The target was a bacterial thiol-disulfide isomerase or thioredoxin.

Target sequence: MIKHWLIAASAAMFCAAPASARLPKVGEVAPDFTFTLMDGSKVSRDDLKGQVVLLNFWATWCVPCRAELPLIDRYYDIQKKHGFRAFAVTTEDSLPLYRMKPLFAAMAIPAVKRSKGPYSEVSAVPMNYVIDRAGRIRYATAGAFDLDTLNKIIVPLLQEPAPAG

Starting minibinder sequence: QSEYDGLSDLQKDQYMNHRRQRAETEKFLRIKYAADGLAEALGESEEVKFDLQVNIFIAVKKLFEKKEAQ

Folding the sequences together gives this model.
Amino acid sequence: MIKHWLIAASAAMFCAAPASARLPKVGEVAPDFTFTLMDGSKVSRDDLKGQVVLLNFWATWCVPCRAELPLIDRYYDIQKKHGFRAFAVTTEDSLPLYRMKPLFAAMAIPAVKRSKGPYSEVSAVPMNYVIDRAGRIRYATAGAFDLDTLNKIIVPLLQEPAPAG
Amino acid sequence: QSEYDGLSDLQKDQYMNHRRQRAETEKFLRIKYAADGLAEALGESEEVKFDLQVNIFIAVKKLFEKKEAQ
């Protein structure tokens, strides 16, 4: 009886509970995510523990996104030996994946085919999250990186020790 | 000075490589914006602009990899 009332009155609210889905914030432990990479392999938050991780959310139509990807890719090539990881997550309103194959083949950073987790609520691009070696979010900002900002955010985190265990 | 010589070398690497990376990035961006501006003036789509950017990215990366190898 009581549930009939709620269902009829709140059908739209069941589909979109924005209060239950929110973007992660600086200072929080990064919520779980699972990325399926273009090669079919999977990467989770827990697989990346001990590393400094950049999650880049971008779209093919986004001018600032396209400008920052080569910078982030080159930064990864330089910093990967120090425990830096980066992942490029393309939005669903981008060009189809097959159109991006030449770009993905040229990038050193893995392109994400599918993602699961709370980051699906990203509505502004580019959006960048940086997760430290302990799994805590240290940067969560919309807007493209430049090299000075990358150094300011990433280098101190690379100098921090990995957590015990 | 840190006992962590790898971190000090990291900072030196960042200064030297980032000066070069800054110059490479600035050149890439100038070429990209010029190409985007031409595509805009000719009425080309964002798809064409994306394709142009991909080609510029590939070319710049090949030049950089060539310098690292020799």

All structures and effects on binding were predicted by computation rather than measured.

The first variant made the change T25→K in helix 2 of the starting design, where threonine grazed target L71. It came out behind in the prediction and was dropped. No reliable pose emerged, but a charged side chain may have been poorly suited to a site beside a leucine.

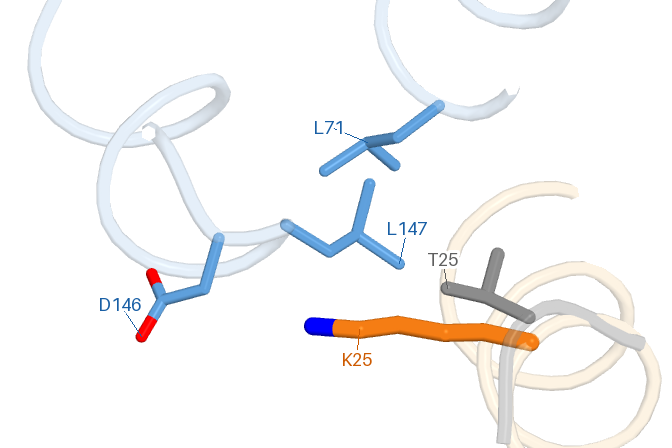
T25→K overlaid on the parent's pose near target L71, D146 and L147, with the old side chain in gray, the new one in orange and target residues in blue. Each close-up shows one of several predicted models, with close polar atoms joined by dashes; the text counts only contacts that most of the models share.

The next variant combined Q14→N, E46→A, D51→E and Q53→S. In the parent, Q14 hydrogen-bonded to target Q79, D51 paired with target R99, and both E46 and Q53 engaged target R66. Predicted binding was about the same, and the parent was kept. The bond to target Q79 and the salt bridge to target R66 disappeared, but binder E51 and S53 preserved their predecessors' interactions, which may have limited the cost.

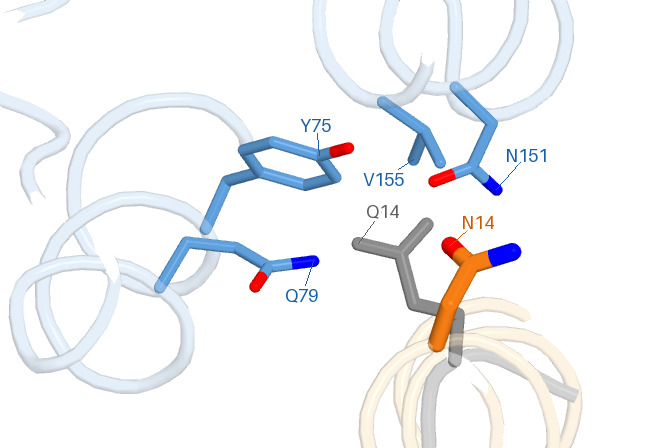
Q14→N with target Y75, Q79, N151 and V155.

K32→R, E47→A, F57→L and F64→Y were made together. Binder K32 had rested on target A67, and E47 had met target L95 and R99. Binder F57 had covered target P70, D73, L103, A106 and M107, while F64 had no lasting partner. The variant was inferior by the score and was set aside. It could not be placed with confidence, so the contacts did not reveal which change was responsible.

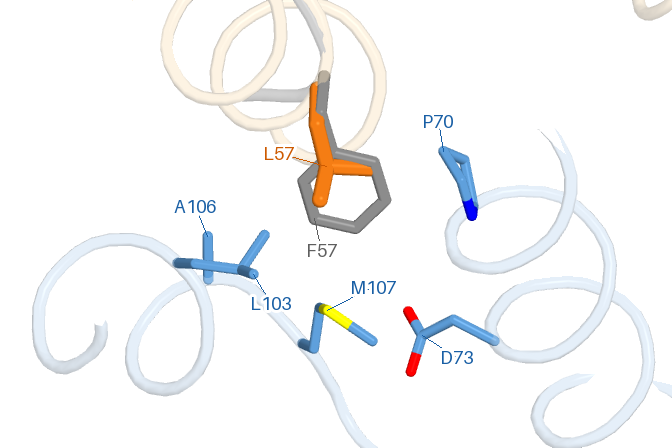
F57→L with target P70, D73, L103, A106 and M107.

L29→F enlarged a helix 2 residue that lightly touched target A67. The variant came out level with the parent and was not retained. The ring lay against target A67 and L71, but the extra contact brought no predicted benefit.

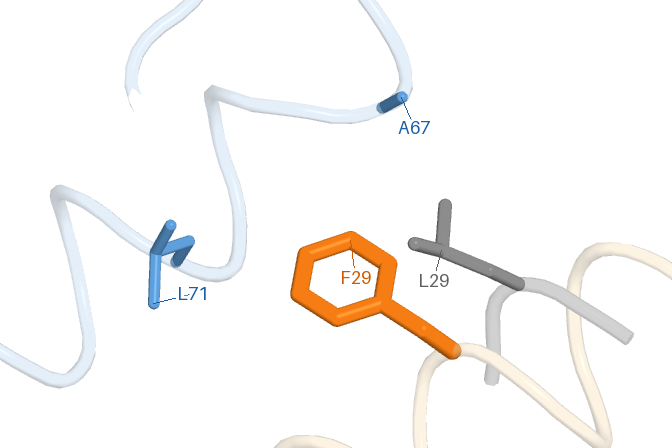
L29→F with target A67 and L71.

H18→N replaced a helix 2 histidine that hydrogen-bonded to target N151. The change was expected neither to help nor to hurt, and the parent stood. Asparagine formed a bond to the same residue, so one polar group apparently substituted for the other.

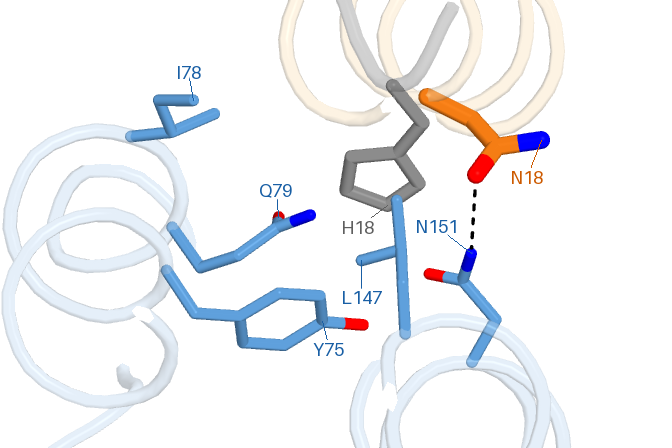
H18→N with target Y75, I78, Q79, L147 and N151.

In helix 3, Q53→F replaced a glutamine that lay along target R66 and hydrogen-bonded to it. This was predicted to boost binding greatly, and the variant became the parent. The ring stayed against target R66 and also reached P70 and L103, although binder F50 lost its own contact with the arginine. Covering this nonpolar patch was probably worth more than a hydrogen bond for which water could compete.

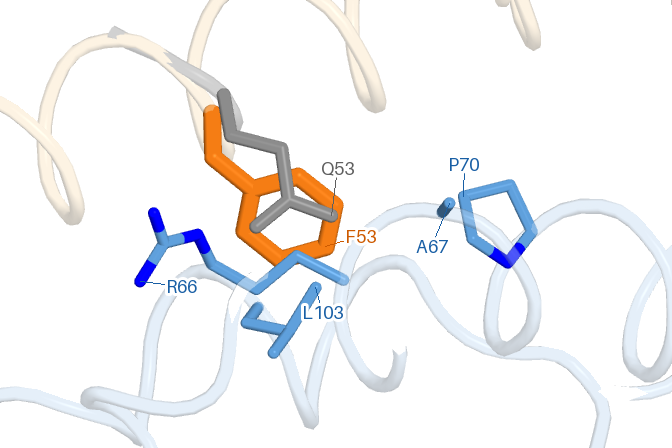
Q53→F with target R66, A67, P70 and L103.

The new parent received Q11→T, R22→N, E46→I and F53→D. Binder Q11 had brushed target Q159, R22 had formed a salt bridge with target D148, and E46 had skimmed target W61 and R66. Binder F53 had covered target R66, P70 and L103. The variant came out far behind in the prediction and was discarded. There was no dependable pose to inspect. Putting a carboxylate where the ring had met nonpolar surface was a plausible cause, though the other changes may have contributed.

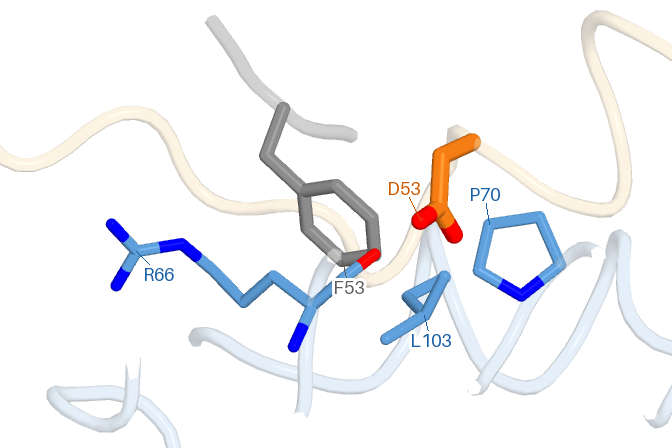
F53→D overlaid on the parent's pose, with target R66, P70 and L103.

H18→Y altered a histidine that, in this parent, made only glancing contact with target L147, D148 and N151. The variant was superior by the score and was carried forward. Tyrosine lay against target L147 and hydrogen-bonded to D148, suggesting that its length and hydroxyl let it use neighboring nonpolar and acidic groups at once. Nearby, binder L10 and Q14 gained contact with target V155 and N151, respectively, while binder Q21 lost contact with target R74.

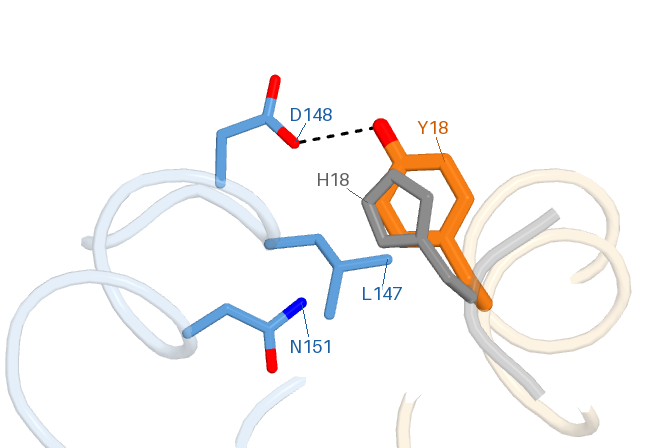
H18→Y with target L147, D148 and N151.

T25→H changed the threonine at the edge of target L71. Predicted binding held steady, and the parent remained. Histidine settled against that leucine and hydrogen-bonded to the backbone of target A67. Being mostly uncharged, it may have been easier to accommodate than lysine, although its new contacts gave no clear advantage.

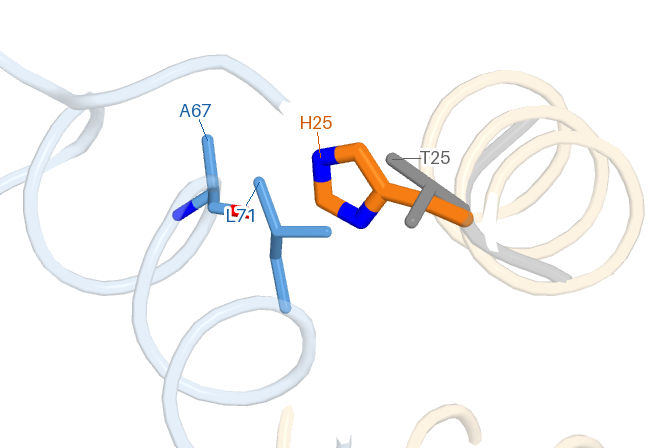
T25→H with target A67 and L71.

E47→M replaced a helix 3 glutamate that touched target L95 and formed a salt bridge with R99. The score did not separate this variant from the parent, which was kept. Methionine retained only a packing contact with target R99. The lost charge pair may have been dispensable because binder D51 could also engage that arginine.

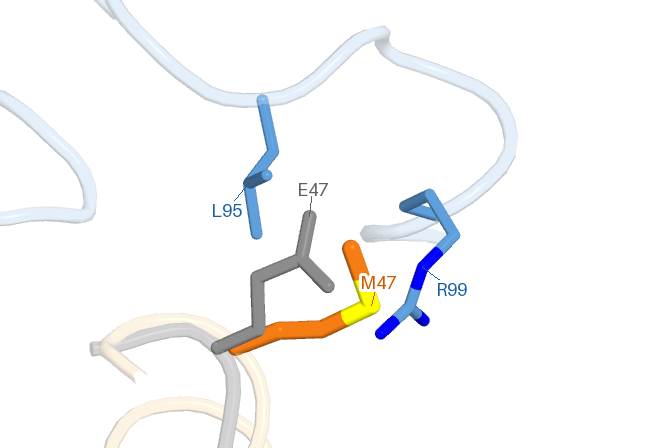
E47→M with target L95 and R99.

Another variant carried D9→L, T25→Y, F50→I and F53→V. Binder D9 and T25 had made marginal contact with target H82 and L71, respectively. Binder F50 had sat among target W58, T60, L95, M100 and L103, and F53 against target R66, L69, P70 and L103. The set was predicted to diminish binding sharply and was rejected. Binder L9 had no stable partner, while Y25 reached target L71, D146 and L147. Binder I50 gained target R66 but lost L95 and M100, and binder V53 kept only the arginine. Shrinking both rings to β-branched residues, which also suit helices less well, probably outweighed the gains, but no change was isolated.

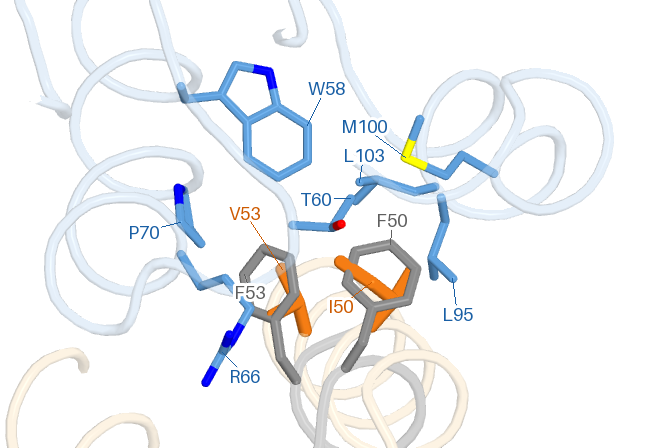
F50→I and F53→V with target W58, T60, R66, P70, L95, M100 and L103.

L10→V, Q21→L, E24→F and T25→H all fell in helix 2. Binder L10 had contacted target H82, V155, L158 and Q159, and Q21 had met target I78 and L147. Binder E24 had paired with target R74, and T25 had grazed target L71. The variant came out ahead in the prediction and became the parent. Binder V10 kept all its partners except target Q159, L21 added target R74, and F24 lay across target P70 and R74. Binder H25 again met target L71 and the A67 backbone. Since T25→H alone had been neutral, the gain likely involved the other changes, perhaps through nonpolar packing around the stem of target R74.

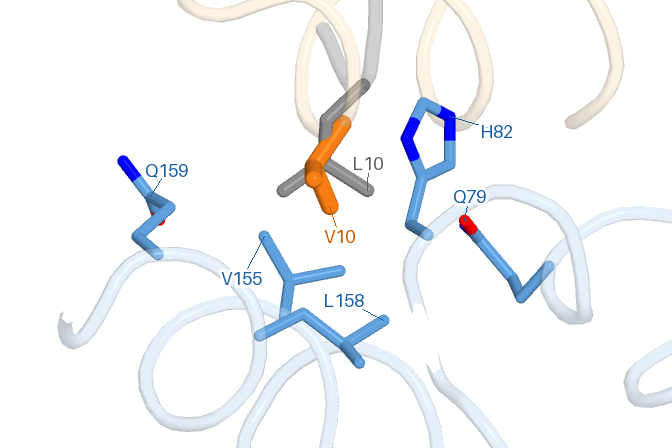
L10→V with target Q79, H82, V155, L158 and Q159.

N17→H, Y18→H, F50→S and F57→N were then combined. Binder N17 had touched target I78, and Y18 had engaged target L147 and D148. The two phenylalanines had occupied adjoining patches that shared target L103. These changes were expected to hurt considerably and were not adopted. Binder H17 kept its contact, but H18 lacked the bond to target D148. Binder S50 scarcely reached target T60 and L95, and N57 held only target P70 and L103. Lost hydrophobic burial, including at the site around target W58 and M100, was a likely reason, though the cost could not be assigned to one change.

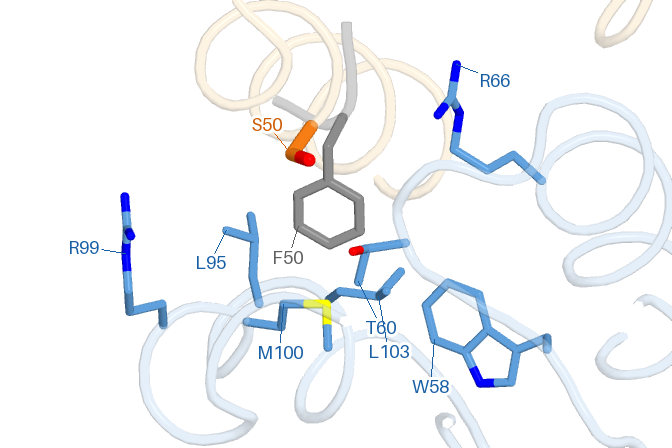
F50→S with target W58, T60, R66, L95, R99, M100 and L103.

V54→A trimmed a helix 3 residue that rested on target P102 and L103. It made no appreciable difference to predicted binding, and valine stayed. Alanine still touched target L103, suggesting that the proline contact contributed little.

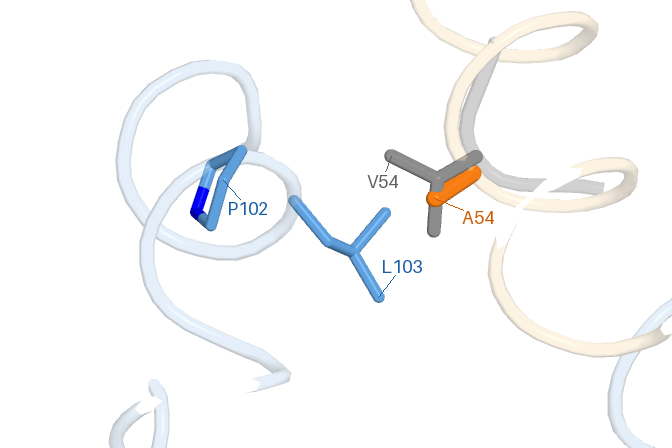
V54→A with target P102 and L103.

R22→K exchanged one basic residue for another where arginine now only brushed target L147. The variant tied with the parent in the prediction and was not kept. Lysine lay against the same leucine, and its similar charge and flexibility probably made it an equivalent replacement.

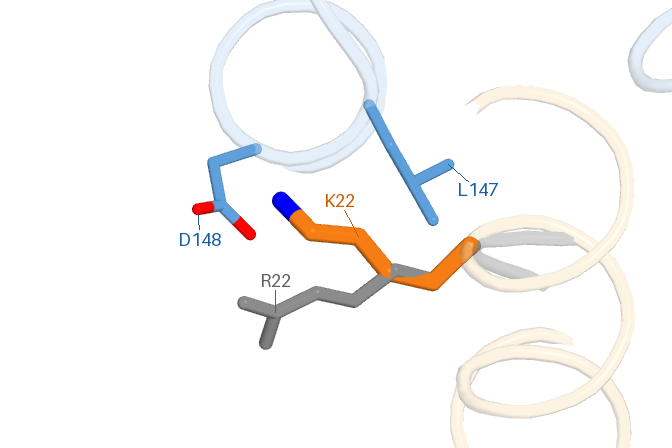
R22→K with target L147 and D148.

F57→A removed the helix 3 ring that spanned target P70, D73, L103, A106 and M107. Predicted binding was essentially unchanged, and the parent was retained. Alanine made only faint contact with target P70 and L103. Binder F50 also lost target L103, while binder F28 gained target R66. The contacts did not explain this tolerance, but the result suggested that losing this ring was not enough by itself to account for the earlier setbacks.

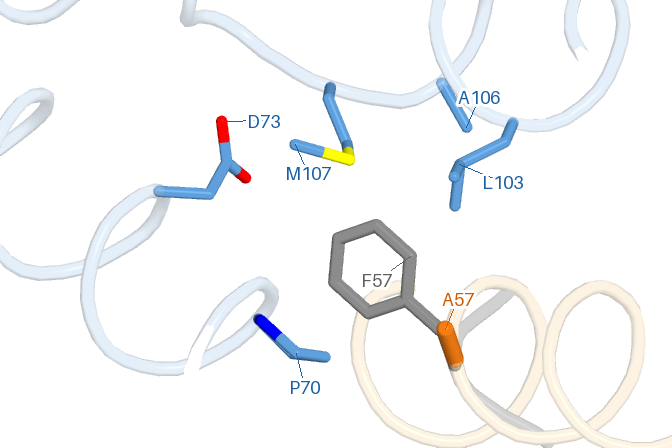
F57→A with target P70, D73, L103, A106 and M107.

Q11→F replaced a glutamine early in helix 2 that leaned on target Q159. The variant was on a par with the parent by the score and was not taken forward. The ring added contact with target V155, but this end of the interface may have been too exposed to reward it.

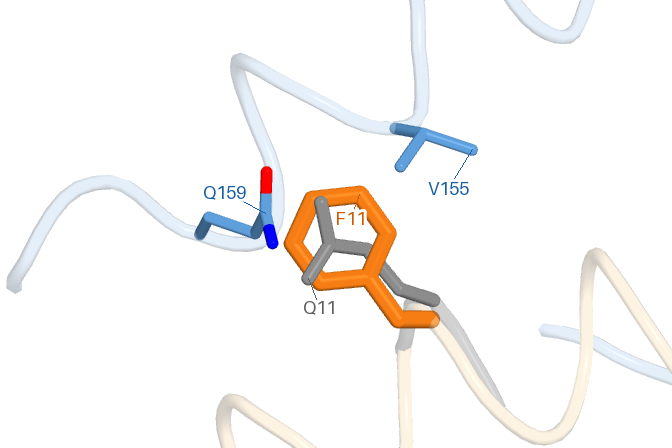
Q11→F with target V155 and Q159.

Q11→E, Y18→N, K32→F and E44→M were introduced together. Binder Q11 had touched target Q159, Y18 had engaged target L147 and D148, and K32 had lain on target R66 and A67. Binder E44, in a loop, had no consistent partner. The prediction showed no net change, and the parent stood. Binder E11 and N18 hydrogen-bonded to target Q159 and N151, respectively, F32 added target V63, and M44 remained unengaged. Binder R22 regained its salt bridge to target D148, while binder E46 lost its own to target R66. The gains may have offset the loss of the tyrosine.

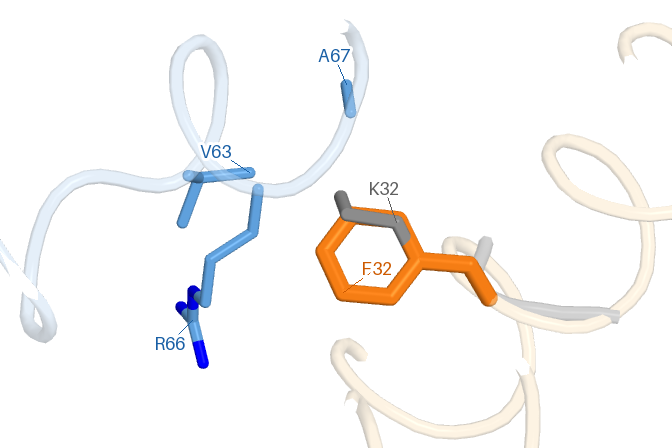
K32→F with target V63, R66 and A67.

The best design overall carried L10→V, H18→Y, Q21→L, E24→F, T25→H and Q53→F. It came out far ahead of the starting design in the prediction, with a confidently modelled interface.

Final sequence: QSEYDGLSDVQKDQYMNYRRLRAFHEKFLRIKYAADGLAEALGESEEVKFDLFVNIFIAVKKLFEKKEAQ

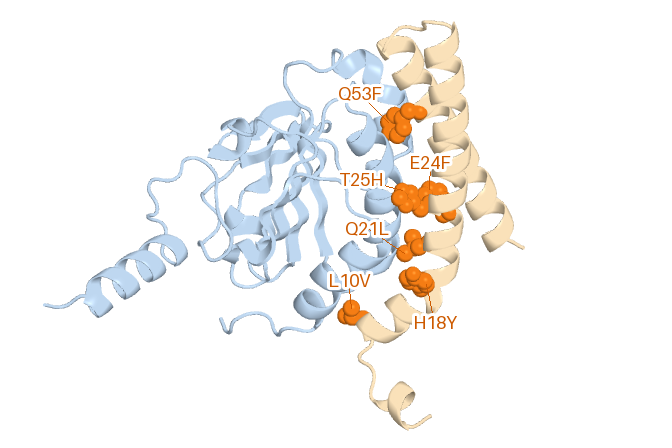
The final complex, with the target in pale blue, the binder in pale orange and side chains that differ from the start as orange spheres.

The predictions favored large nonpolar side chains at particular sites on both contacting helices. In binder helix 3, the clearest preference was for phenylalanine at position 53, against target R66, P70 and L103. Phenylalanine at position 50, among target W58, L95 and M100, also appeared important, although it was only replaced alongside other changes. In binder helix 2, position 18 favored tyrosine, which could both cover target L147 and bond to D148. Binder V10, L21, F24 and H25 were favored as a group, with the leucine and phenylalanine placing nonpolar surface against target R74.

Charged binder residues bordered these sites, with E47 and D51 facing target R99, K61 facing target D73, and E68 facing target R74. Contact alone did not establish importance, however. Single changes that removed the salt bridge at binder position 47 or trimmed positions 54 and 57 left predicted binding intact, and new rings at 11 and 29 added nothing clear. The predictions disfavored lysine at binder position 25, the combined changes at 32, 47, 57 and 64, and combinations that replaced the rings at 50 or 53 with smaller, polar or charged side chains.